# Fitting a minibinder to carbon monoxide dehydrogenase

How does a small helical protein cover a surface that is both oily and charged? On this bacterial carbon monoxide dehydrogenase, the site sets methionine, proline, leucine and isoleucine among arginines, a lysine and acidic residues. Burying the nonpolar groups is generally favorable, but any polar group that loses its water needs a new partner.

The target sequence, which may be a single domain of the protein: MKFDQVIEIPRPKIDIDETLSNIPRVARFIPGVEEVREMEDGSFEGILKVKVGPMTILLNGRVDVEQNQEAGDWVLKAKAQDKRIGGGASSTITAKVKQLDSGNTELAIASDIQLMGRLGELGQPLIKRKAIDMIEGFAKNLKASFE

The starting binder, 91 residues long: GLSLADFLSKRQKALYDRLEAAFGKDMDEEILRAFFAFLLSGITEKQLNALFGDDDDDDDEEDKKFRKTMKAFFKKNKAEIEKVQALIRAQ

Co-folded model of the target and the binder:
């Protein structure tokens, strides 16, 4: 499933890039992130707690985050699973960070999420809505971090 | 007799009708159908209990009621649920 979001933040691009470079801090802007550890190979391990109605899904997985210095894009690639139910997700999330003439920053987020195993059986509209809400929660928390 | 697909479809419908009756008329049908499909994908009673976790005093009352109703439904219909799950996998 794929979706796009655009966010304007009343801060210069350098502030956004500096914040996004602190992966453990910025990970806590994602609703449901409980643990984040940097691994020896530079990737991160984490636990994402996702409440889908009365259920709680616990996604354990690895995340790679890189920034293209010339384009300024941030690319997150993640693969995680809930071993209790045999389901998982893989995702590629691209954040394009553009300095606006106003002095503000435009953050364009493109999300591509693939559900695996039994998580795919939950129905795409419910899971897609939850994923969109999580990205919006991230954006809200990112904005709030500059107040 | 009936084909395997016809037999399976009738059993699934009967189970769903029981589930819908357990939740009553005010339940969002899209949510209930999604959960039914998830349940039939092969979820065991142990896995269901793990996903629901322990009740918390801060939990939404609707979520607590949903968990209680679904756990009771699974317990009462466990044999039929497991049979339908197996039939779906064989298909």
């Amino acid at each position: 499933m794929k979706f796009d979001q655009v966010i304007e933040i009343p801060r210069p691009k350098i502030d956004i890039d500096e914040t996004l470079s602190n992966i453990p801090r910025v990970a806590r802007f994602i609703p449901g992130v409980e643990e984040v550890r940097e691994m020896e190979d530079g990737s991160f391990e984490g636990i994402l707690k996702v409440k889908v109605g009365p259920m709680t899904i616990l996604l354990n997985g690895r995340v790679d985050v890189e920034q293209n210095q010339e384009a300024g894009d941030w690319v997150l690639k993640a693969k995680a699973q809930d071993k209790r139910i045999g389901g998982g997700a893989s995702s590629t999330i691209t954040a394009k960070v553009k300095q606006l003439d106003s002095g503000n920053t435009e953050l364009a987020i493109a999300s591509d999420i693939q559900l695996m195993g039994r998580l795919g059986e939950l129905g795409q509209p419910l899971i897609k809505r939850k994923a969109i809400d999580m990205i919006e929660g991230f954006a809200k928390n990112l904005k709030a971090s500059f107040e | 007799g009936l084909s395997l697909a016809d037999f399976l479809s009738k059993r699934q419908k009967a189970l769903y009708d029981r589930l819908e009756a357990a939740f009553g008329k005010d339940m969002d049908e899209e949510i209930l159908r999604a959960f039914f499909a998830f349940l039939l994908s092969g979820i065991t009673e142990k896995q269901l209990n793990a996903l629901f976790g322990d009740d918390d005093d801060d939990d939404d009352e609707e979520d607590k009621k949903f968990r209680k109703t679904m756990k009771a439904f699974f317990k009462k219909n466990k044999a039929e649920i497991e049979k339908v799950q197996a039939l779906i996998r064989a298909q």

At the start, binder helix 2 lies against target M55, R118, E121 and L122. Helix 3 meets target P54, M55, T56, R84 and I85, while helix 4 also touches P54.

Nothing here is measured in a lab: the structures and the effect of every change come from a computational model. Each round alters the best design so far.

## The surface around target M55

In round 1, the binder is altered by F38L, and its predicted grip on the target tightens. In helix 2, F38 rests against target M55, R118, E121 and L122, whereas the smaller leucine keeps only R118. Elsewhere, binder M27 reaches target P54, binder I31 meets target V52, and binder E30 forms a salt bridge with target R129, although binder R67 loses its hydrogen bond to the P54 backbone. Removing the ring may let the rest of the helix settle closer. F38L is carried forward.

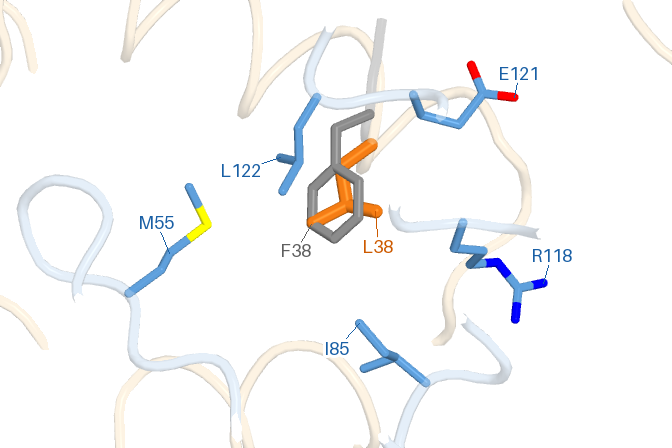
F38L, with the old side chain in gray, the new one in orange, and target M55, I85, R118, E121 and L122 in blue. Dashes in these pictures mark polar contacts in a single prediction; a bond that most other predictions lack is treated as absent in the text.

In round 2, the L51F variant loses a great deal of predicted affinity. L51, in helix 3, nestles among target M55, I57 and I85 and shares a backbone hydrogen bond with T56. Phenylalanine keeps all of these except I57, and binder M27 leaves target P54. A flat ring probably fits this spot less well than a branched chain, so leucine stays.

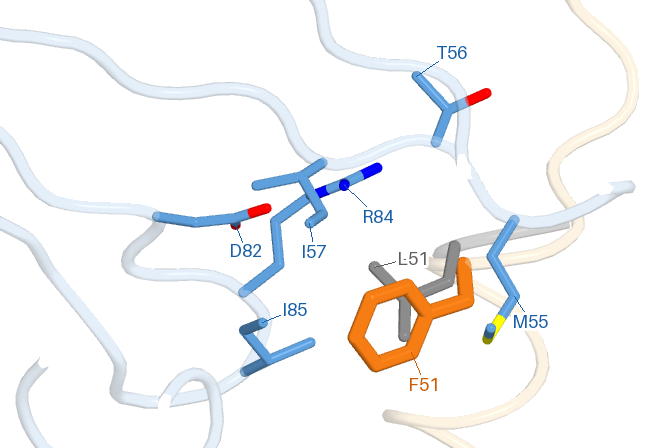
L51F beside target M55, T56, I57 and I85.

## The target's P54 turn and R118 flank

For round 3, our model estimates that D63N leaves binding about the same. In the best design so far, D63 of helix 4 forms a salt bridge with target K51, while neutral asparagine finds no lasting partner. The bridge seems to be worth little, as is common when water competes for the charges. The change is not kept.

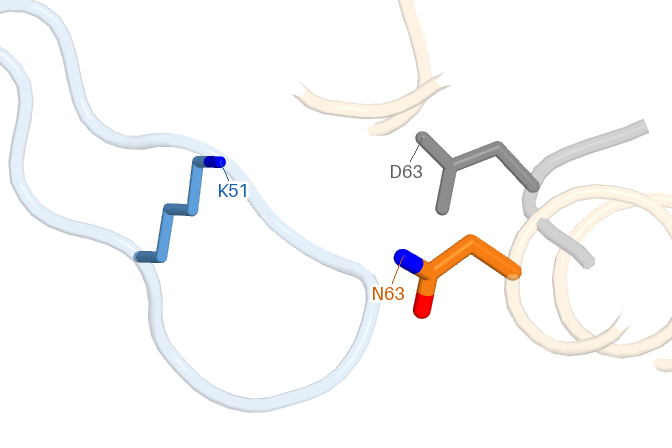
D63N near target K51.

Given F52Y in round 4, the binder is predicted to bind the target worse. F52, in helix 3, lies against target P54 and M55, but tyrosine only grazes them, though binder I31 gains target L126. The added hydroxyl may be poorly suited to these nonpolar surroundings. The change is dropped.

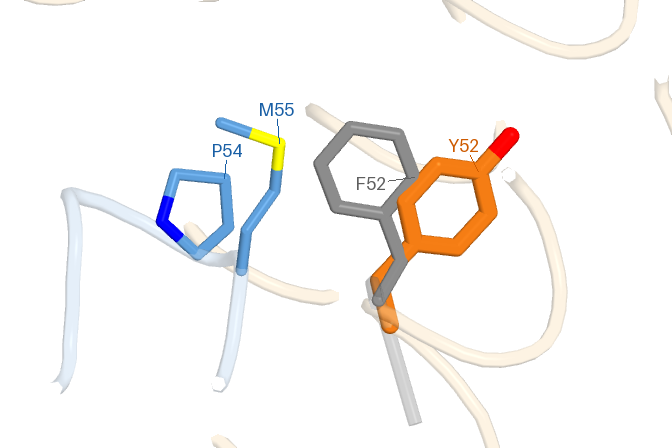
F52Y beside target P54 and M55.

Round 5 alters two binder loop residues with M27L+I43Y, and the modelled grip loosens. Leucine at 27 touches target P54 as methionine does. Tyrosine at 43 retains target I85 and R118 and adds hydrogen bonds to the backbone of I85 and L119. Binder I31 gains target L126, but target R118 loses its packing with binder L38 and its hydrogen bond from binder S41. The new bonds may not repay that disturbance, although the two changes cannot be judged separately. Neither is kept.

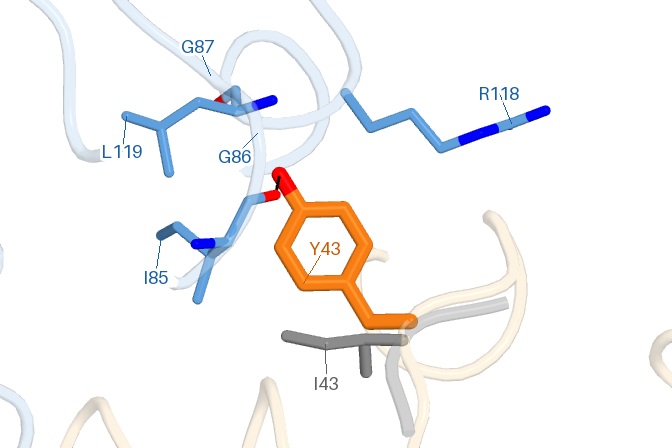
I43Y with target I85, R118 and L119.

The D63R variant of round 6 roughly keeps its predicted affinity. Arginine replaces the salt bridge with a like charge near target K51. It also lies along target K51 and P54, and hydrogen-bonds to T56 and the backbone of G53 and M55. These effects may cancel, or the position may simply matter little, since acidic, neutral and basic residues all fare alike. D63 stays.

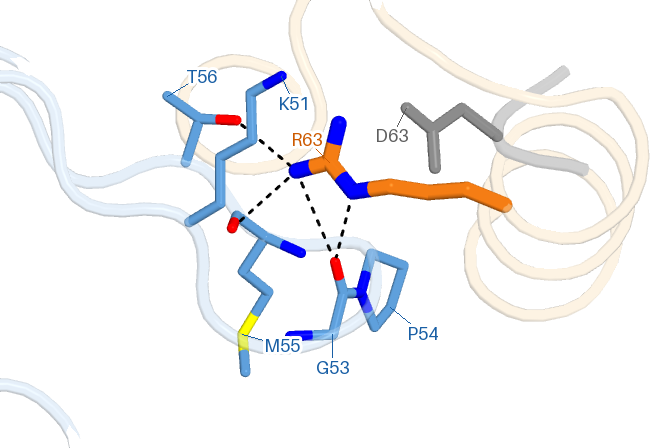
D63R, with the old binder laid onto the new pose, near target K51, G53, P54, M55 and T56.

In round 7, our model estimates that I31V+F52L boosts binding. In helix 2, I31 touches target V52 and G53, while valine touches only G53. Leucine at 52 preserves the contacts with target P54 and M55. Binder M70 now reaches P54 as binder M27 leaves it, binder A34 parts from target L122, and the backbone of binder G42 releases target R118. Smaller side chains may fit the turn more comfortably, but neither change can be credited alone. Both are carried forward.

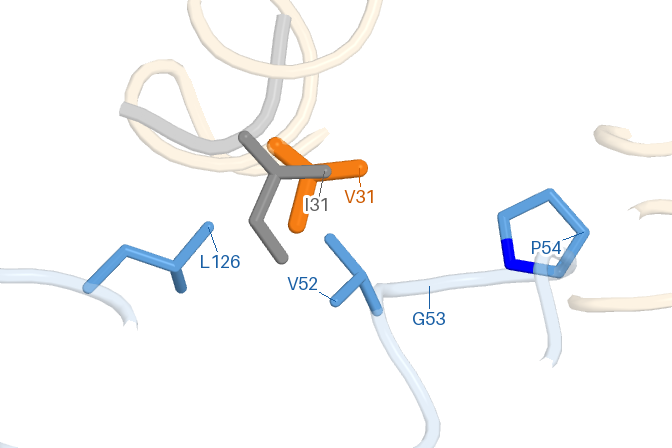
I31V beside target V52, G53, P54 and L126.

If the binder is given L52Y, as in round 8, it is expected to bind far worse. Tyrosine still contacts target P54 and M55, but the surrounding shifts of round 7 reverse: binder M70 leaves P54, while binder M27, A34 and G42 regain their partners. Tyrosine now trails both phenylalanine and leucine, suggesting that its hydroxyl is unwelcome and that its bulk may add to the cost. L52 remains.

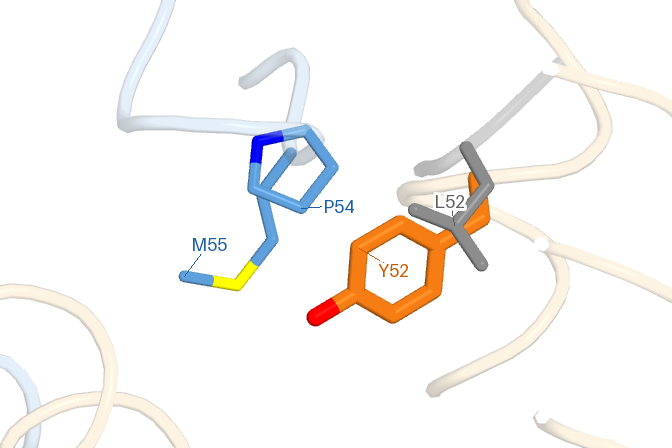
L52Y against target P54 and M55.

## Binder helices 2 and 4

Round 9 alters the binder by A37G, and its predicted grip stays much as it was. Both residues merely brush target E121 from helix 2, so the methyl group probably contributes little. Binder A34 regains target L122 without evident benefit, and alanine is retained.

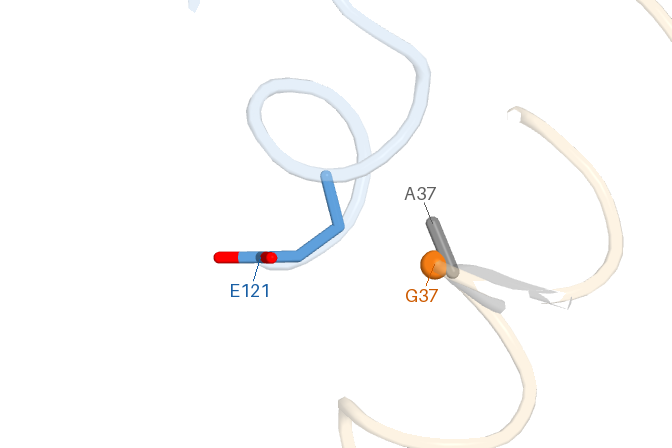
A37G near target E121.

In round 10, the E30L+S41A+F66L variant gains predicted affinity. E30, in helix 2, touches target L126 and pairs with R129. Leucine gives up that salt bridge but lies across target P125, L126 and R129, plausibly suiting a helix face where even arginine offers a nonpolar stem.

Alanine at 41 keeps the backbone hydrogen bond to target R118 while shedding serine's other contacts with R118 and E121. Leucine at 66, in helix 4, touches target P54 as phenylalanine does. Binder M27, A34 and A37 also engage target P54, L122 and E121, respectively. The gain belongs to the three changes together, and all are carried forward.

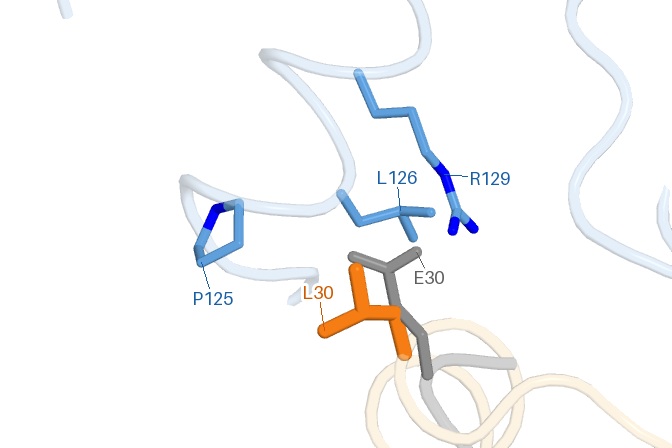
E30L beside target P125, L126 and R129.

For round 11, our model estimates that I88R makes no real difference to binding. Neither residue holds a steady contact with the target from this far end of helix 4, which probably explains the indifference. I88 stays.

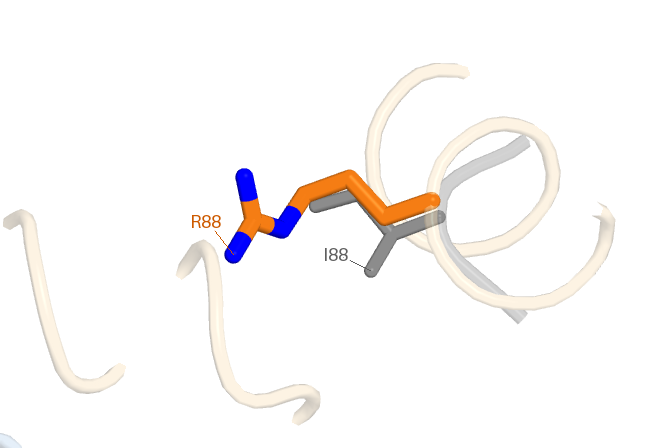
I88R, with no target residue close enough to be drawn.

With A34G+K75R in round 12, the binder is predicted to bind worse. A34 sits against target L122, whereas glycine only skims E121, L122 and L126. Position 75, in helix 4, has no stable target contact either way. Binder I43 also leaves target R118, and binder Q47 loses its hydrogen bond to the backbone of target R84. Glycine could cost both packing and stability in helix 2, though it is not tested alone. The pair is discarded.

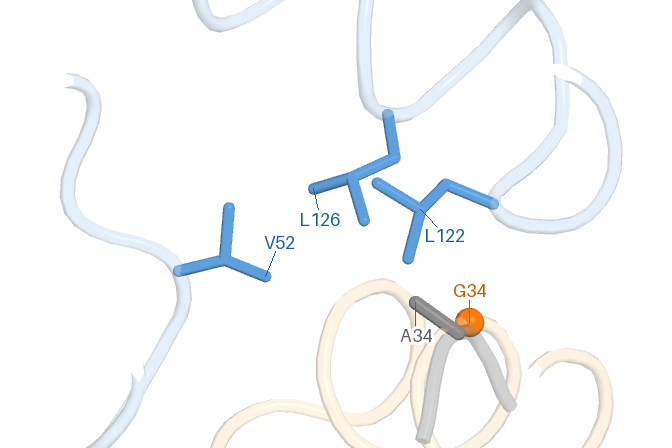
A34G with target V52, L122 and L126.

## Around target R84, I85 and R118

In round 13, the binder is altered by L30F+Q47D+L51A, and its computed grip loosens greatly. Phenylalanine at 30 keeps target L126 and R129 but misses P125. Q47, in helix 3, touches target I85 and hydrogen-bonds to R118 and the R84 backbone; the shorter aspartate only rests against R84. Alanine at 51 retains the backbone bond to target T56 but gives up M55, I57 and I85.

The whole pose shifts, making some new contacts while breaking others, including a salt bridge from binder D28 to target R129. Lost nonpolar packing is a plausible cause, but the blame cannot be divided. None of the changes is kept.

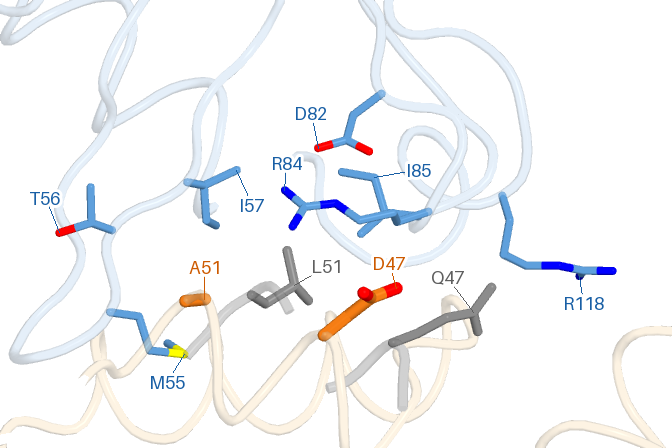
Q47D+L51A among target M55, T56, I57, R84, I85 and R118.

The A37G+I43M+R67K variant of round 14 keeps about the same predicted affinity. Position 37 goes from resting on target E121 to grazing it, and position 43 does likewise with target R118. At 67, in helix 4, neither arginine nor lysine does more than brush target P54. These contacts appear peripheral, and the best design so far is unchanged.

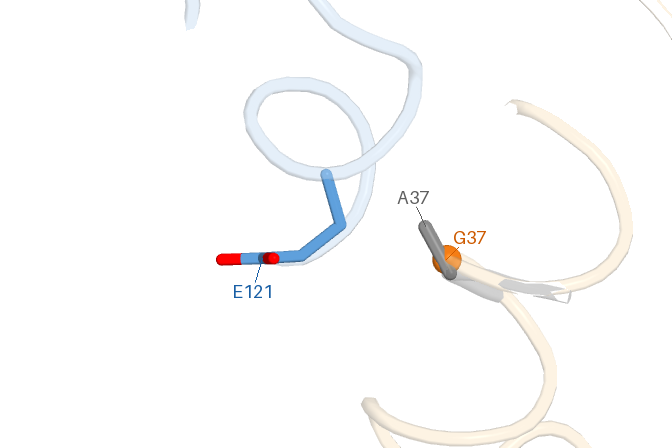
A37G beside target E121.

In round 15, our model estimates that I43M alone leaves binding essentially unchanged. Methionine again makes only glancing contact with target R118, where isoleucine sits snugly, and binder A41 loses its backbone bond to that arginine. The loop seems to tolerate a flexible side chain of similar size. I43 is retained.

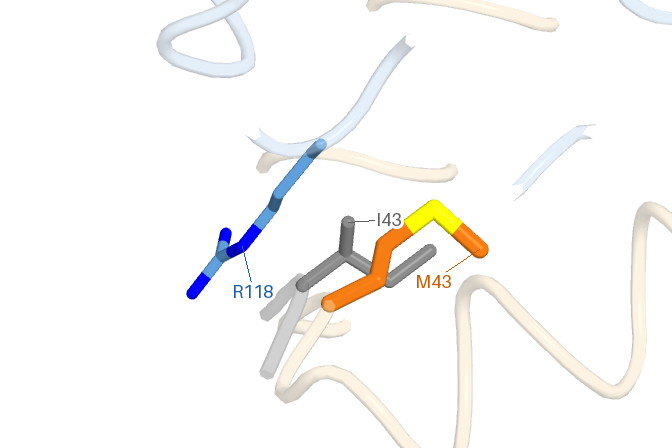
I43M beside target R118.

Given A41W+I43W in round 16, the binder is expected to bind far worse. Tryptophan at 41 loses the backbone bond to target R118 and hardly engages R118 or E121. Tryptophan at 43 keeps R118 and adds target I85 and a hydrogen bond to E121, while binder D56 pairs with target K49. However, binder A37 parts from E121, and binder L38 and G42 both release R118. The large rings may wedge helix 2 away from the target. Both changes are dropped.

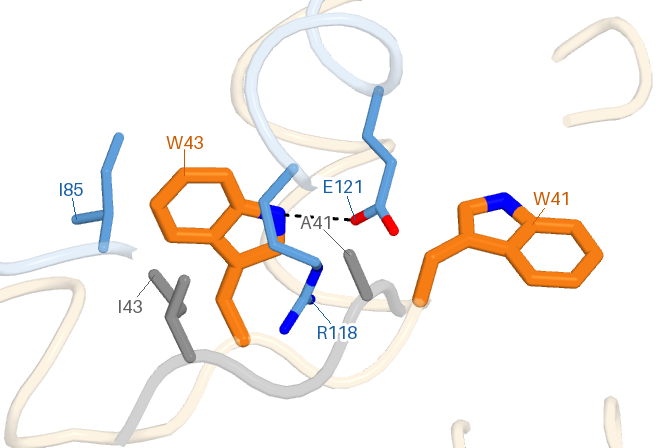
A41W+I43W with target I85, R118 and E121.

Round 17 alters helix 3 by A50E+L52Y, and the predicted grip loosens sharply. Glutamate keeps alanine's backbone bond to target R84 but forms no salt bridge with it. Tyrosine, like leucine, contacts target P54 and M55. Binder L38 and L51 gain target I85 and R84, respectively, while binder A37 loses target E121 and binder A41 and I43 lose target R118. Round 8 suggests that tyrosine could account for the decline, leaving the effect of A50E unknown. Neither is adopted.

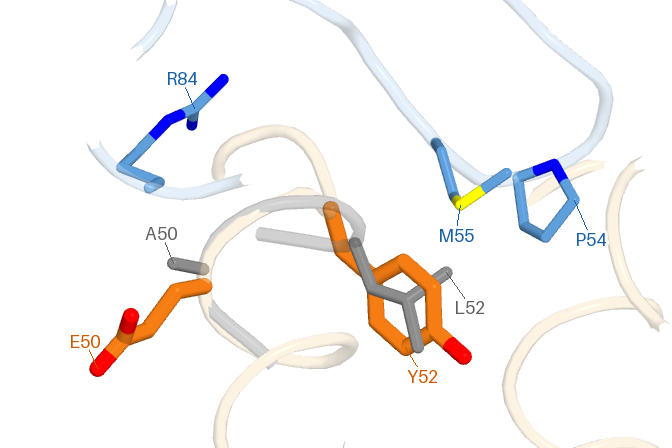
A50E+L52Y near target P54, M55 and R84.

## Between target R129 and M55

In round 18, the D28L+L48M variant loses much of its predicted affinity. The loop residue D28 forms a salt bridge with target R129, whereas leucine finds no steady partner. In helix 3, methionine at 48 makes fuller contact with target M55 than leucine does. Despite some other new contacts, binder M27 leaves target P54, and binder L30 leaves target P125 and L126. D28 may help position this stretch, though L48M could also contribute to the loss. The pair is set aside.

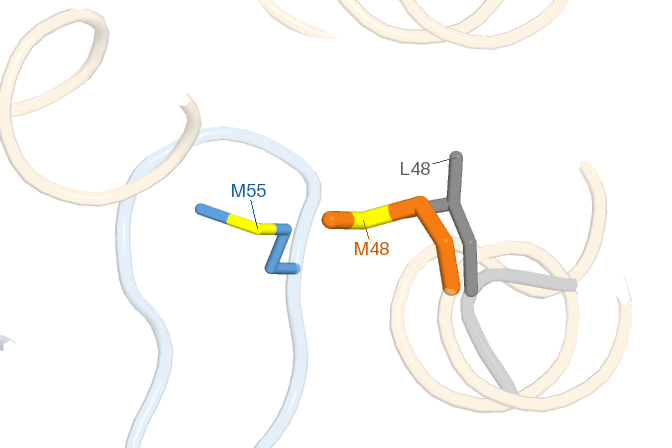
L48M beside target M55.

For round 19, our model estimates that D28K+A34I+L38Y greatly diminishes binding. Lysine at 28 carries the same charge as target R129, and the bridge disappears. Position 34 switches from target L122 to M55, while tyrosine at 38 holds none of the contacts that leucine by now makes with target M55, R118 and L122. The pose shifts, taking binder L30 off target P125 and onto V52 and M55. Charge reversal and crowding under helix 2 are both possible causes. None of these changes is kept.

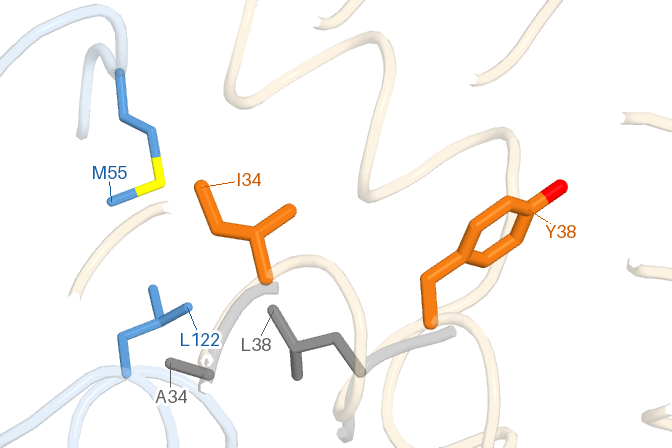
A34I+L38Y, with the old binder laid onto the new pose, near target M55 and L122.

## The interface as a whole

The best design overall comes from round 10 and carries E30L+I31V+F38L+S41A+F52L+F66L. It is predicted to bind far better than the starting design, and its interface is modelled with confidence.

Its sequence: GLSLADFLSKRQKALYDRLEAAFGKDMDELVLRAFFALLLAGITEKQLNALLGDDDDDDDEEDKKLRKTMKAFFKKNKAEIEKVQALIRAQ

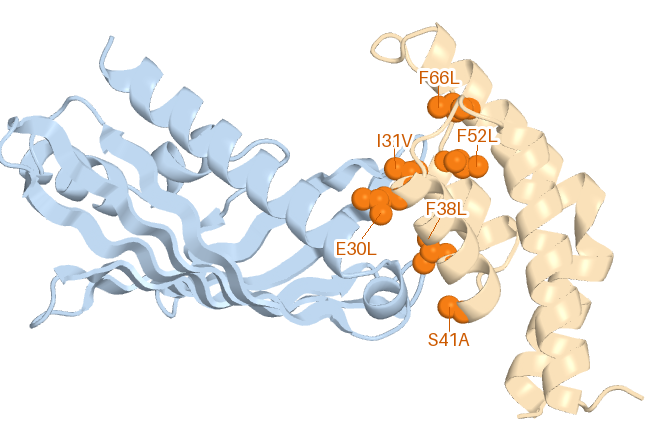
The final complex, with the target in pale blue, the binder in pale orange, and side chains that differ from the start as orange spheres.

The predictions favor a nonpolar center built mostly from modest, aliphatic side chains. Binder L51 covers target M55, I57 and I85 while its backbone bonds to T56, and binder L38 spans target M55, R118 and L122. At both positions, single changes favor leucine over phenylalanine. Binder L52 covers target P54 and M55, with binder M27, V31, F35, L66 and M70 completing the wrap around that turn. Along the target helix, the favored design places leucine at binder position 30 and alanine at 34, though that evidence comes from combined changes.

At the rim, the favored design pairs binder D28 with target R129, and binder Q47 with target R84 and R118. Binder backbone groups at 41, 42 and 50 add hydrogen bonds to the latter two arginines. Binder positions 37, 63, 67 and 88 tolerate the substitutions tried, and 43 accepts methionine.

Above all, the predictions argue against tyrosine at binder position 52 and phenylalanine at 51. They also disfavor combinations that put large rings at 38, 41 or 43, strip the side chain back at 34 or 51, or remove the acid at 28. On this surface, they favor side chains that fit without displacing their neighbors.